Client: The target is an Lrp/AsnC family transcriptional regulator from Dasania, possibly just one domain: MTGTDELDRKIIDLLTTNSRESITQLAAALGVSRATVQERIRRLEKSRVIQSYTININPDYQRNLVSAHAMIAVDPKRNREVCNQLKKIPAIKSLYSVNGDYDVIAMLQEPTTEELDVQLEEIGCMEGVTRTSTLILLSKLL

The starting minibinder is: SEERRRRLEELIAELFARMGDSMAEAFLALMPESWQFARQQGREISYEEYAVQYLELLARQAGQ

Predicted starting complex, target first:
């Protein structure tokens, strides 16, 4: 603590409690000017006494999003019908018409793997869909 | 980095060779959309790091 004074310690304590406090709020709380607070924070950051700022994430929000690419082969006689039906599916965020082993590539996003599986099964059962192949993008985020 | 860029070029070339131009271009067009989605979920990953992971995943799973 020798390199920091009492004002520096109070600034650190307030930011530790709430790192979103404004310069104005800190200045008011500490009875000093905004310029004083701003300069002290700058020096604490430059000297690496304040090394970084971080957040705590509610565990309920740390769910993996489920995203997939579906490669869809379509009977040429039903291509227009299938594409029109695919466009109506809310889980499909992007559709690309392609050439090759498949005719359509779709990006799907669902809140759960269960919902994604249901949607992919429904696509595979559509009249005119002859084959599907699925690539799950976020099965392991790490 | 220069090594990451070279790796990306290799992966992109492999994608085109494996899938053909049309499908490869579609996956490349989907890549930035997929990255933006990951960022919206709070993942701190650069586009270049994401691109390597995305293309490596395509190379591995397309072989299956």
């Amino acid at each position: 603590m020798t390199g920091t004074d009492e004002l520096d310690r109070k600034i650190i304590d307030l930011l530790t409690t709430n790192s979103r406090e404004s310069i104005t709020q800190l200045a008011a709380a500490l009875g000093v000017s905004r310029a004083t607070v701003q300069e002290r924070i700058r020096r604490l950051e430059k000297s690496r006494v304040i090394q970084s700022y971080t957040i705590n994430i509610n565990p309920d929000y740390q769910r993996n999003l489920v995203s997939a690419h579906a490669m869809i082969a379509v009977d040429p006689k039903r291509n227009r019908e299938v594409c029109n039906q695919l466009k109506k599916i809310p889980a499909i965020k992007s559709l690309y018409s392609v050439n090759g082993d498949y005719d359509v590539i779709a990006m799907l996003q669902e809140p759960t793997t269960e919902e994604l599986d249901v949607q992919l099964e429904e696509i595979g059962c559509m009249e005119g869909v002859t084959r599907t192949s699925t690539l799950i993008l976020l099965s392991k985020l790490l | 980095s220069e090594e990451r860029r070279r790796r990306l070029e290799e992966l992109i070339a492999e994608l085109f060779a494996r899938m053909g131009d049309s499908m490869a271009e579609a996956f490349l067009a989907l890549m930035p959309e997929s990255w933006q989605f990951a960022r919206q979920q709070g993942r701190e990953i650069s586009y270049e790091e994401y691109a390597v992971q995305y293309l490596e995943l395509l190379a591995r799973q397309a072989g299956q």

Where do they meet?

Consultant: The binder's second and third helices cover a site made largely of strands, including target H69, M71, Y96, I105, M107 and L135, with loops around it. All structures and outcomes here are computed, and none has been measured.

Client: Would A26G+F27W+F37I+R43Q in the binder help or hurt the interaction?

Consultant: Hurt, badly, by prediction, with no reliable pose. Originally A26 rests on target Y96, and F27 on H69, M71 and I105. Glycine may loosen the helix and tryptophan may crowd the site, but no mutation is isolated. The starting design remains the baseline.

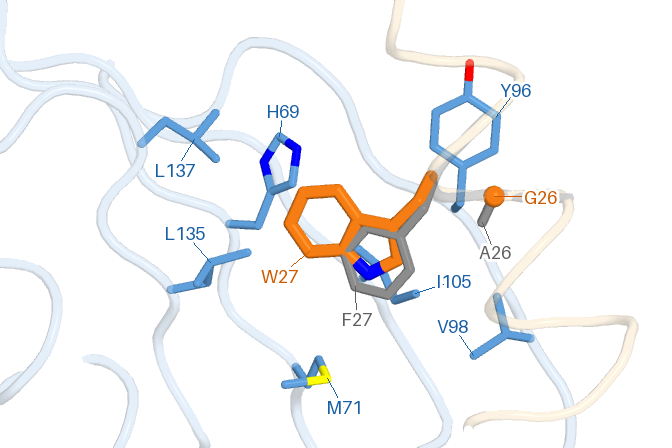
F27W and A26G overlaid on the earlier pose near target H69, M71, Y96 and I105, with old side chains gray, new ones orange and target residues blue. Here and below, any dashes link polar atoms that lie close in one sampled model; a bond that most other predictions lack is treated as absent in the text.

Client: How would you tag M23L: better, worse or a tie?

Consultant: Worse, in the model. Leucine keeps methionine's contacts with target M71, V98 and I105 but loses Y102, and binder A26 comes off Y96. Despite gains elsewhere, the longer, flexible methionine seems to fit better.

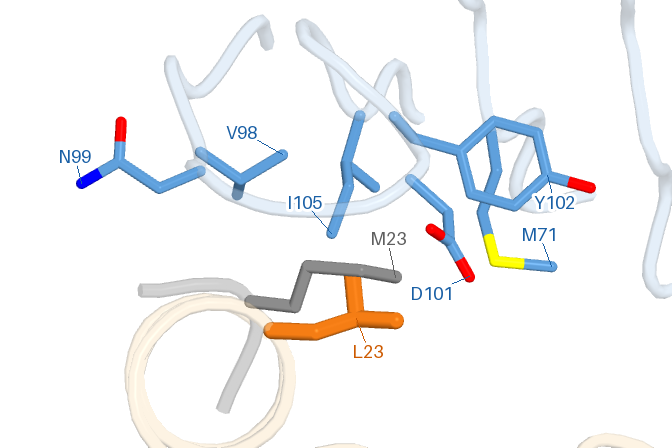
M23L beside target M71, V98, Y102 and I105.

Client: Is it true that M23L+E33P leaves binding unaffected?

Consultant: No, predicted binding drops sharply, and the placement becomes uncertain. Beyond the leucine's cost, proline removes E33's hydrogen bonds to target S94 and Y96 and probably distorts the second helix.

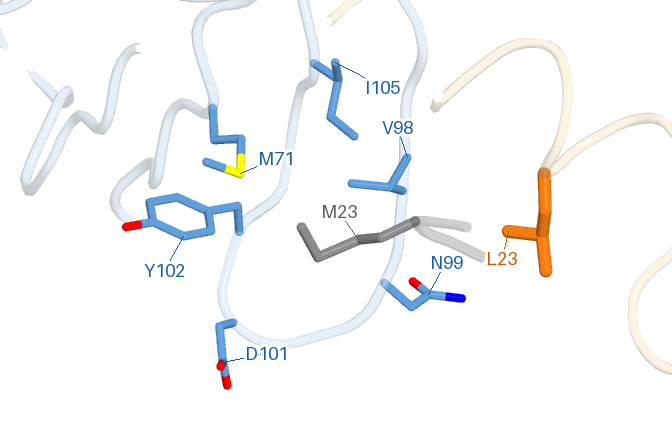
M23L superimposed on the earlier pose, near target M71, V98 and Y102.

Client: Does S22T+A29I help or hurt?

Consultant: It is predicted to hurt, and no dependable pose emerges. Binder S22 hydrogen-bonds to target N99's backbone, while A29 lies against Y96. Larger, branched side chains may fit poorly at either spot.

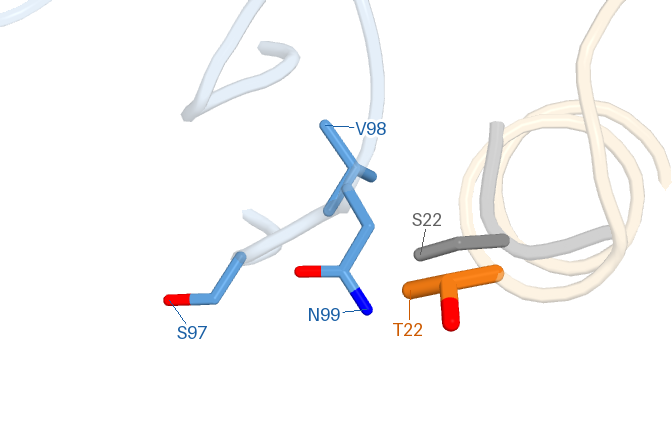
S22T beside target S97, V98 and N99.

Client: Better, worse or a tie for F27I+F37N+R43I+Q61V?

Consultant: Far worse, as computed, with the docking unresolved. The binder gives up F27's ring against target H69, M71 and I105, and F37's against L65 and Q109. Lost packing is plausible, though the other mutations may contribute.

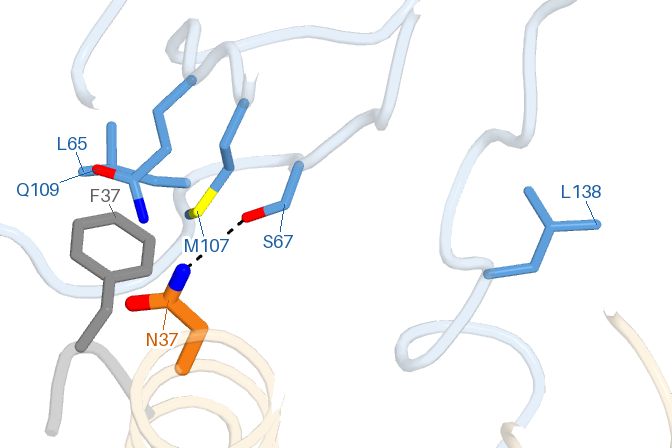
F37N near target L65, S67 and Q109.

Client: Is binding unchanged by M23S+F27L+L30V+Q61L?

Consultant: No, it is expected to fall steeply, and the model finds no convincing pose. Binder M23, F27 and L30 form a hydrophobic stripe over target M71, I105 and M107. Shrinking them together probably leaves gaps.

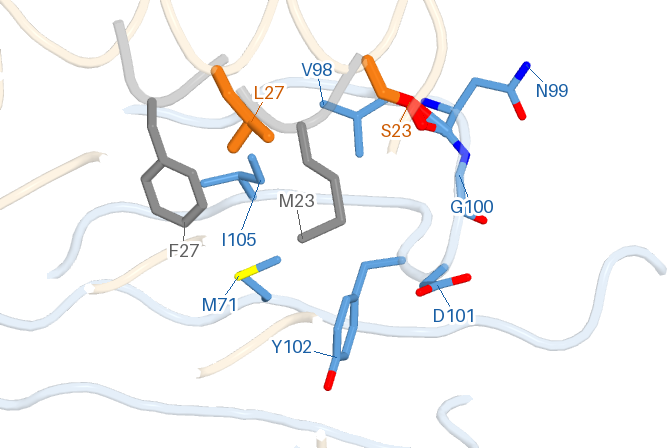
M23S and F27L near target M71, Y102 and I105.

Client: Would F27L+A29P+F37E+L57Q help or hurt?

Consultant: Hurt greatly, the prediction says, leaving no trustworthy arrangement. Proline enters a helix, and polar groups replace binder F37 and L57, which cover target L65, L135 and L137. Any of these could be costly.

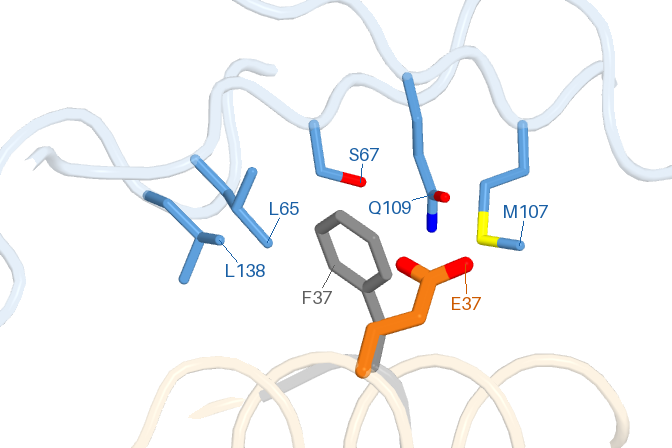
F37E overlaid on the earlier pose, near target L65 and Q109.

Client: What tag does Q40N+Q61H get?

Consultant: Better, by prediction, so it becomes the baseline. In the third helix, H61 keeps glutamine's contact with target L135, adds M71 and hydrogen-bonds to S133. N40 only grazes target P59. A ring that both packs and hydrogen-bonds is the likelier explanation, though neither mutation appears alone.

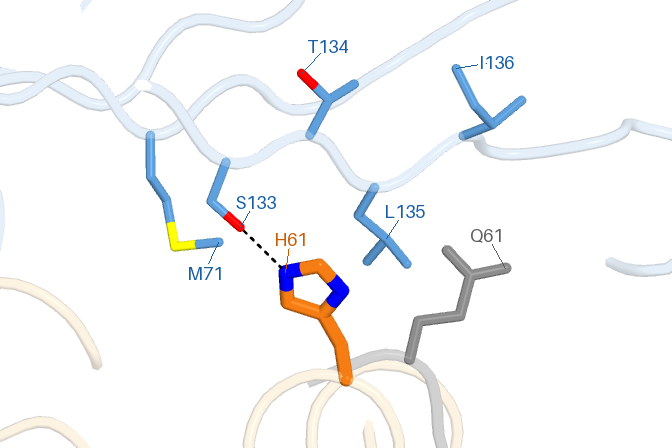
Q61H beside target M71, S133 and L135.

Client: Is it true that A26D makes no difference?

Consultant: No, computed binding plunges, with no credible pose. The binder's small alanine sits against target Y96. Aspartate probably forces a charge into a tight, nonpolar space.

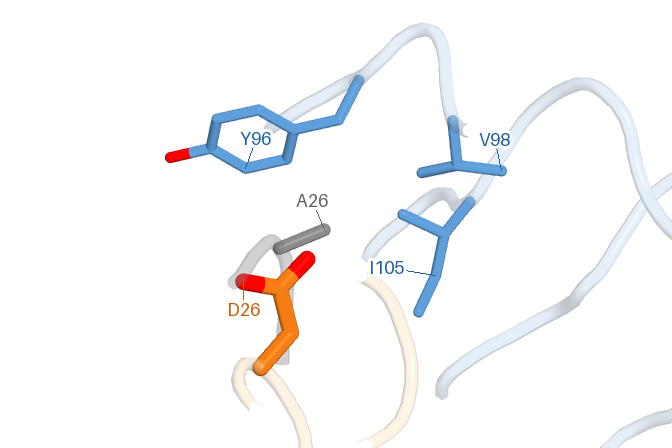
A26D near target Y96, V98 and I105.

Client: Does L30R+Y54H help or hurt?

Consultant: It hurts heavily in the model, which cannot place the binder reliably. L30 nestles among target H69, Y96 and M107, and Y54 hydrogen-bonds to H69. Arginine may bury a charge, and histidine may fall short of that bond.

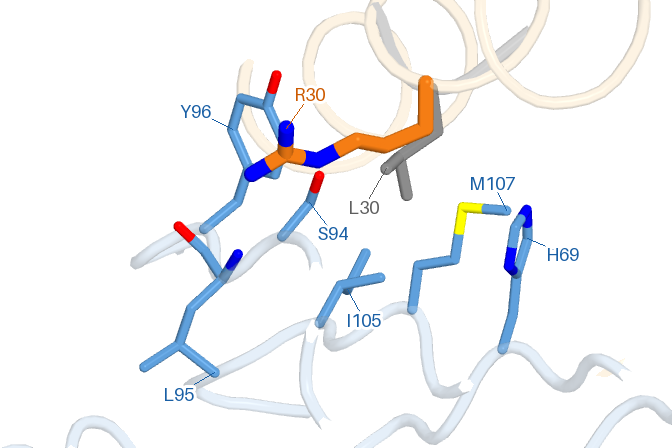
L30R superimposed on the earlier pose, near target H69, Y96 and M107.

Client: How would you tag L30V+R43H?

Consultant: Worse, as predicted. Valine keeps target Y96 but loses H69 and M107, suggesting it is too short. In the binder's loop, H43 touches target S139 and L142 but lacks arginine's hydrogen bond to L142's backbone. Either loss could matter.

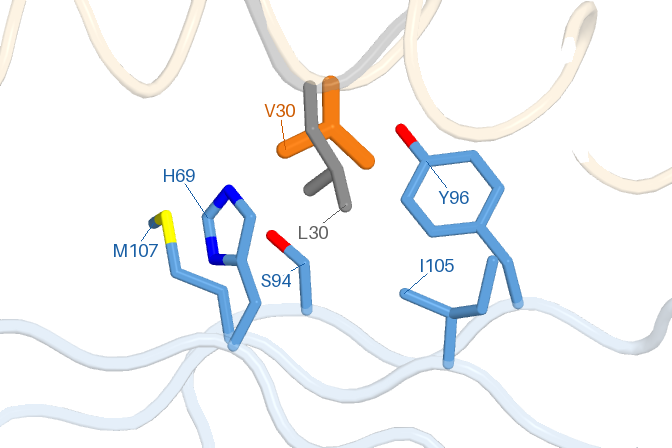
L30V near target H69, Y96 and M107.

Client: Would F37W leave binding as it is?

Consultant: No, predicted binding rises, making this the baseline. Phenylalanine touches target L65, V66, S67 and Q109. Tryptophan keeps S67 and Q109, reaches L137 and L138, and hydrogen-bonds to L65's backbone. Its broader ring, with an NH donor, appears to suit this partly polar patch.

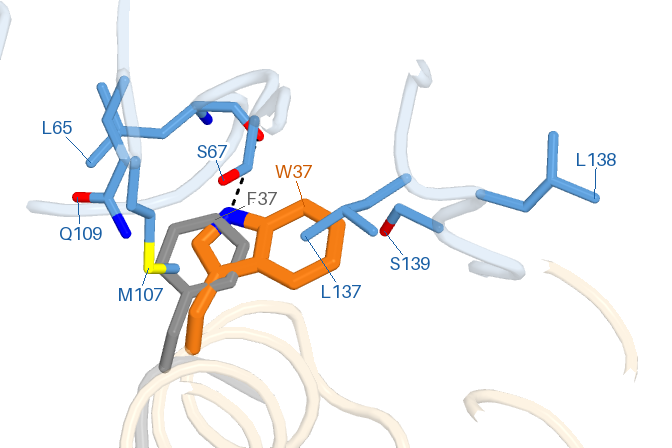
F37W among target L65, S67, Q109, L137 and L138.

Client: Would R4E+R18K+M31I+R43V help or hurt?

Consultant: Help, according to the model, and all are carried forward. V43 settles against target L142, whereas arginine in the baseline just brushes L141. The other mutated positions have no steady target contact. Elsewhere, binder M23 gains target G100 and Y54 gains L135, while F27 loses H69 and W37 loses its bond to L65. No single mutation can take the credit.

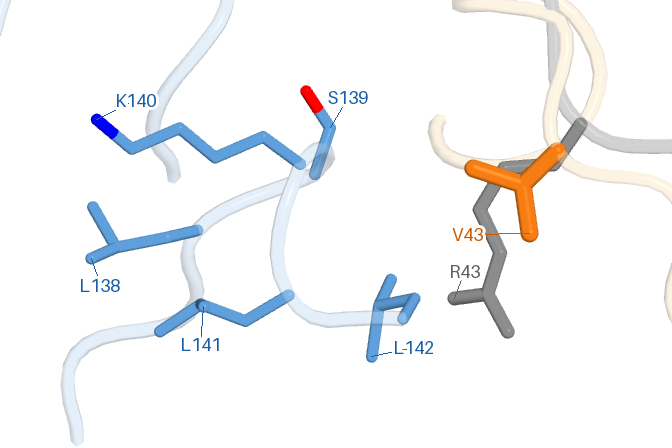
R43V near target L141 and L142.

Client: Better, worse or a tie for K18R+F27L+Q53E+H61Q?

Consultant: Much worse, by prediction, with no settled pose. Binder positions 18 and 53 have no steady target contact, so suspicion falls on losing F27's ring against target M71 and I105, or H61's beside S133 and L135.

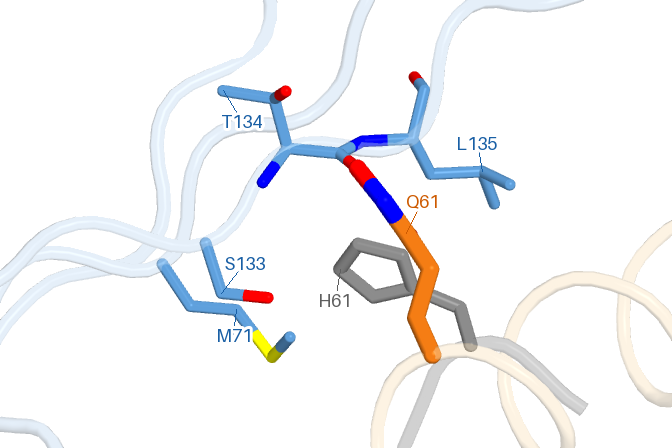
H61Q near target S133, T134 and L135.

Client: Is it true that Q41V leaves binding unaffected?

Consultant: Yes, essentially, as computed. Valine gives up the hydrogen bond to target N64's backbone, keeps S139 and adds L65. Packing may offset the lost bond. The baseline keeps Q41.

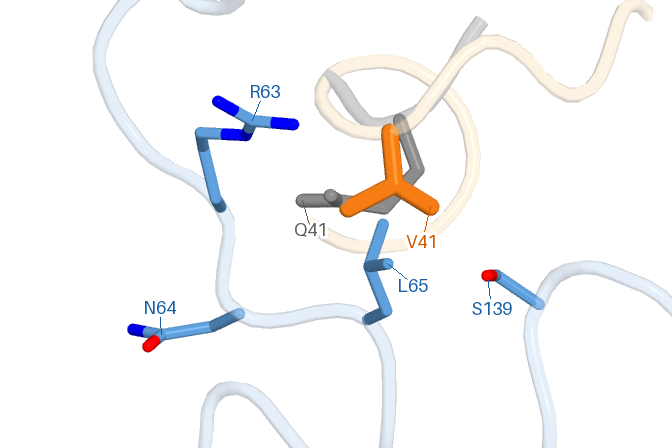
Q41V near target N64, L65 and S139.

Client: Does E33L help or hurt?

Consultant: Neither, really, in the prediction. Leucine keeps target M107 but drops the hydrogen bonds to S94 and Y96, while binder Y50 picks up target L142. Those bonds may add little net benefit. E33 stays.

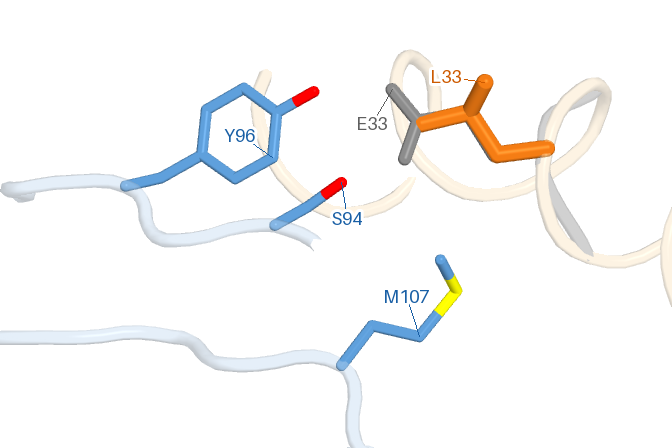
E33L beside target S94, Y96 and M107.

Client: What tag does S22L+M23I+E33H+Y54S get?

Consultant: Far worse, as modelled, and the pose is unreliable. The binder loses the serine at target N99, the methionine reaching Y102, and the tyrosine spanning H69, L135 and L137. Their individual costs cannot be separated.

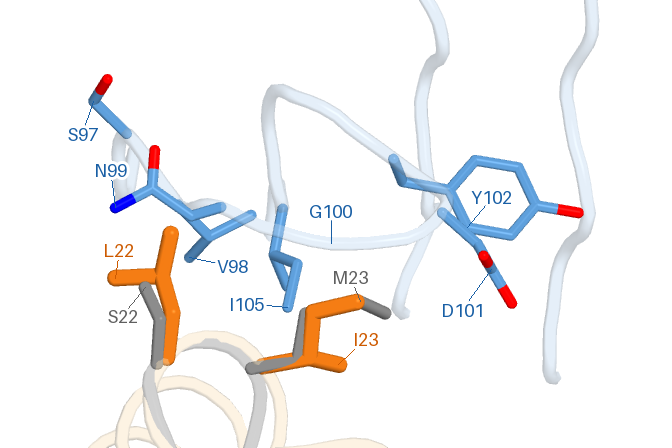
M23I and S22L overlaid on the earlier pose, near target V98, N99 and Y102.

Client: Which design comes out best?

Consultant: The one carrying R4E+R18K+M31I+F37W+Q40N+R43V+Q61H. It is predicted to bind far better than the start, with a confidently modelled interface.

Its sequence is: SEEERRRLEELIAELFAKMGDSMAEAFLALIPESWQWARNQGVEISYEEYAVQYLELLARHAGQ

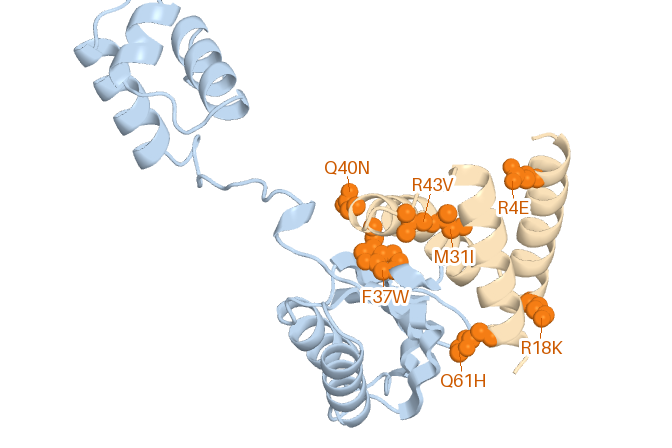
The whole final complex, target pale blue and binder pale orange, with side chains that differ from the start as orange spheres.

Client: So what does this target want from a binder?

Consultant: The predictions favor a hydrophobic stripe on the second helix: methionine at 23, phenylalanine at 27 and leucine at 30, covering target M71, Y102, I105 and M107. Small residues appear to suit the spots beside it, with S22 at target N99, and A26 and A29 against Y96.

They also favor rings that both pack and hydrogen-bond. Binder W37, the only gain from a lone mutation, ends up between target S67, Q109 and L137, bonded to N64's backbone. Y54 bonds to target H69 and H61 to S133, while L57 and L58 cover L135. Binder V43 adds contact with target L142, and positions 33 and 41 tolerate leucine and valine, respectively.

The predictions argue against aspartate at binder position 26 and leucine at 23. They also disfavor helix prolines, a charge at 30 and smaller side chains at 27, 30 or 54, though that evidence comes only from combined mutations.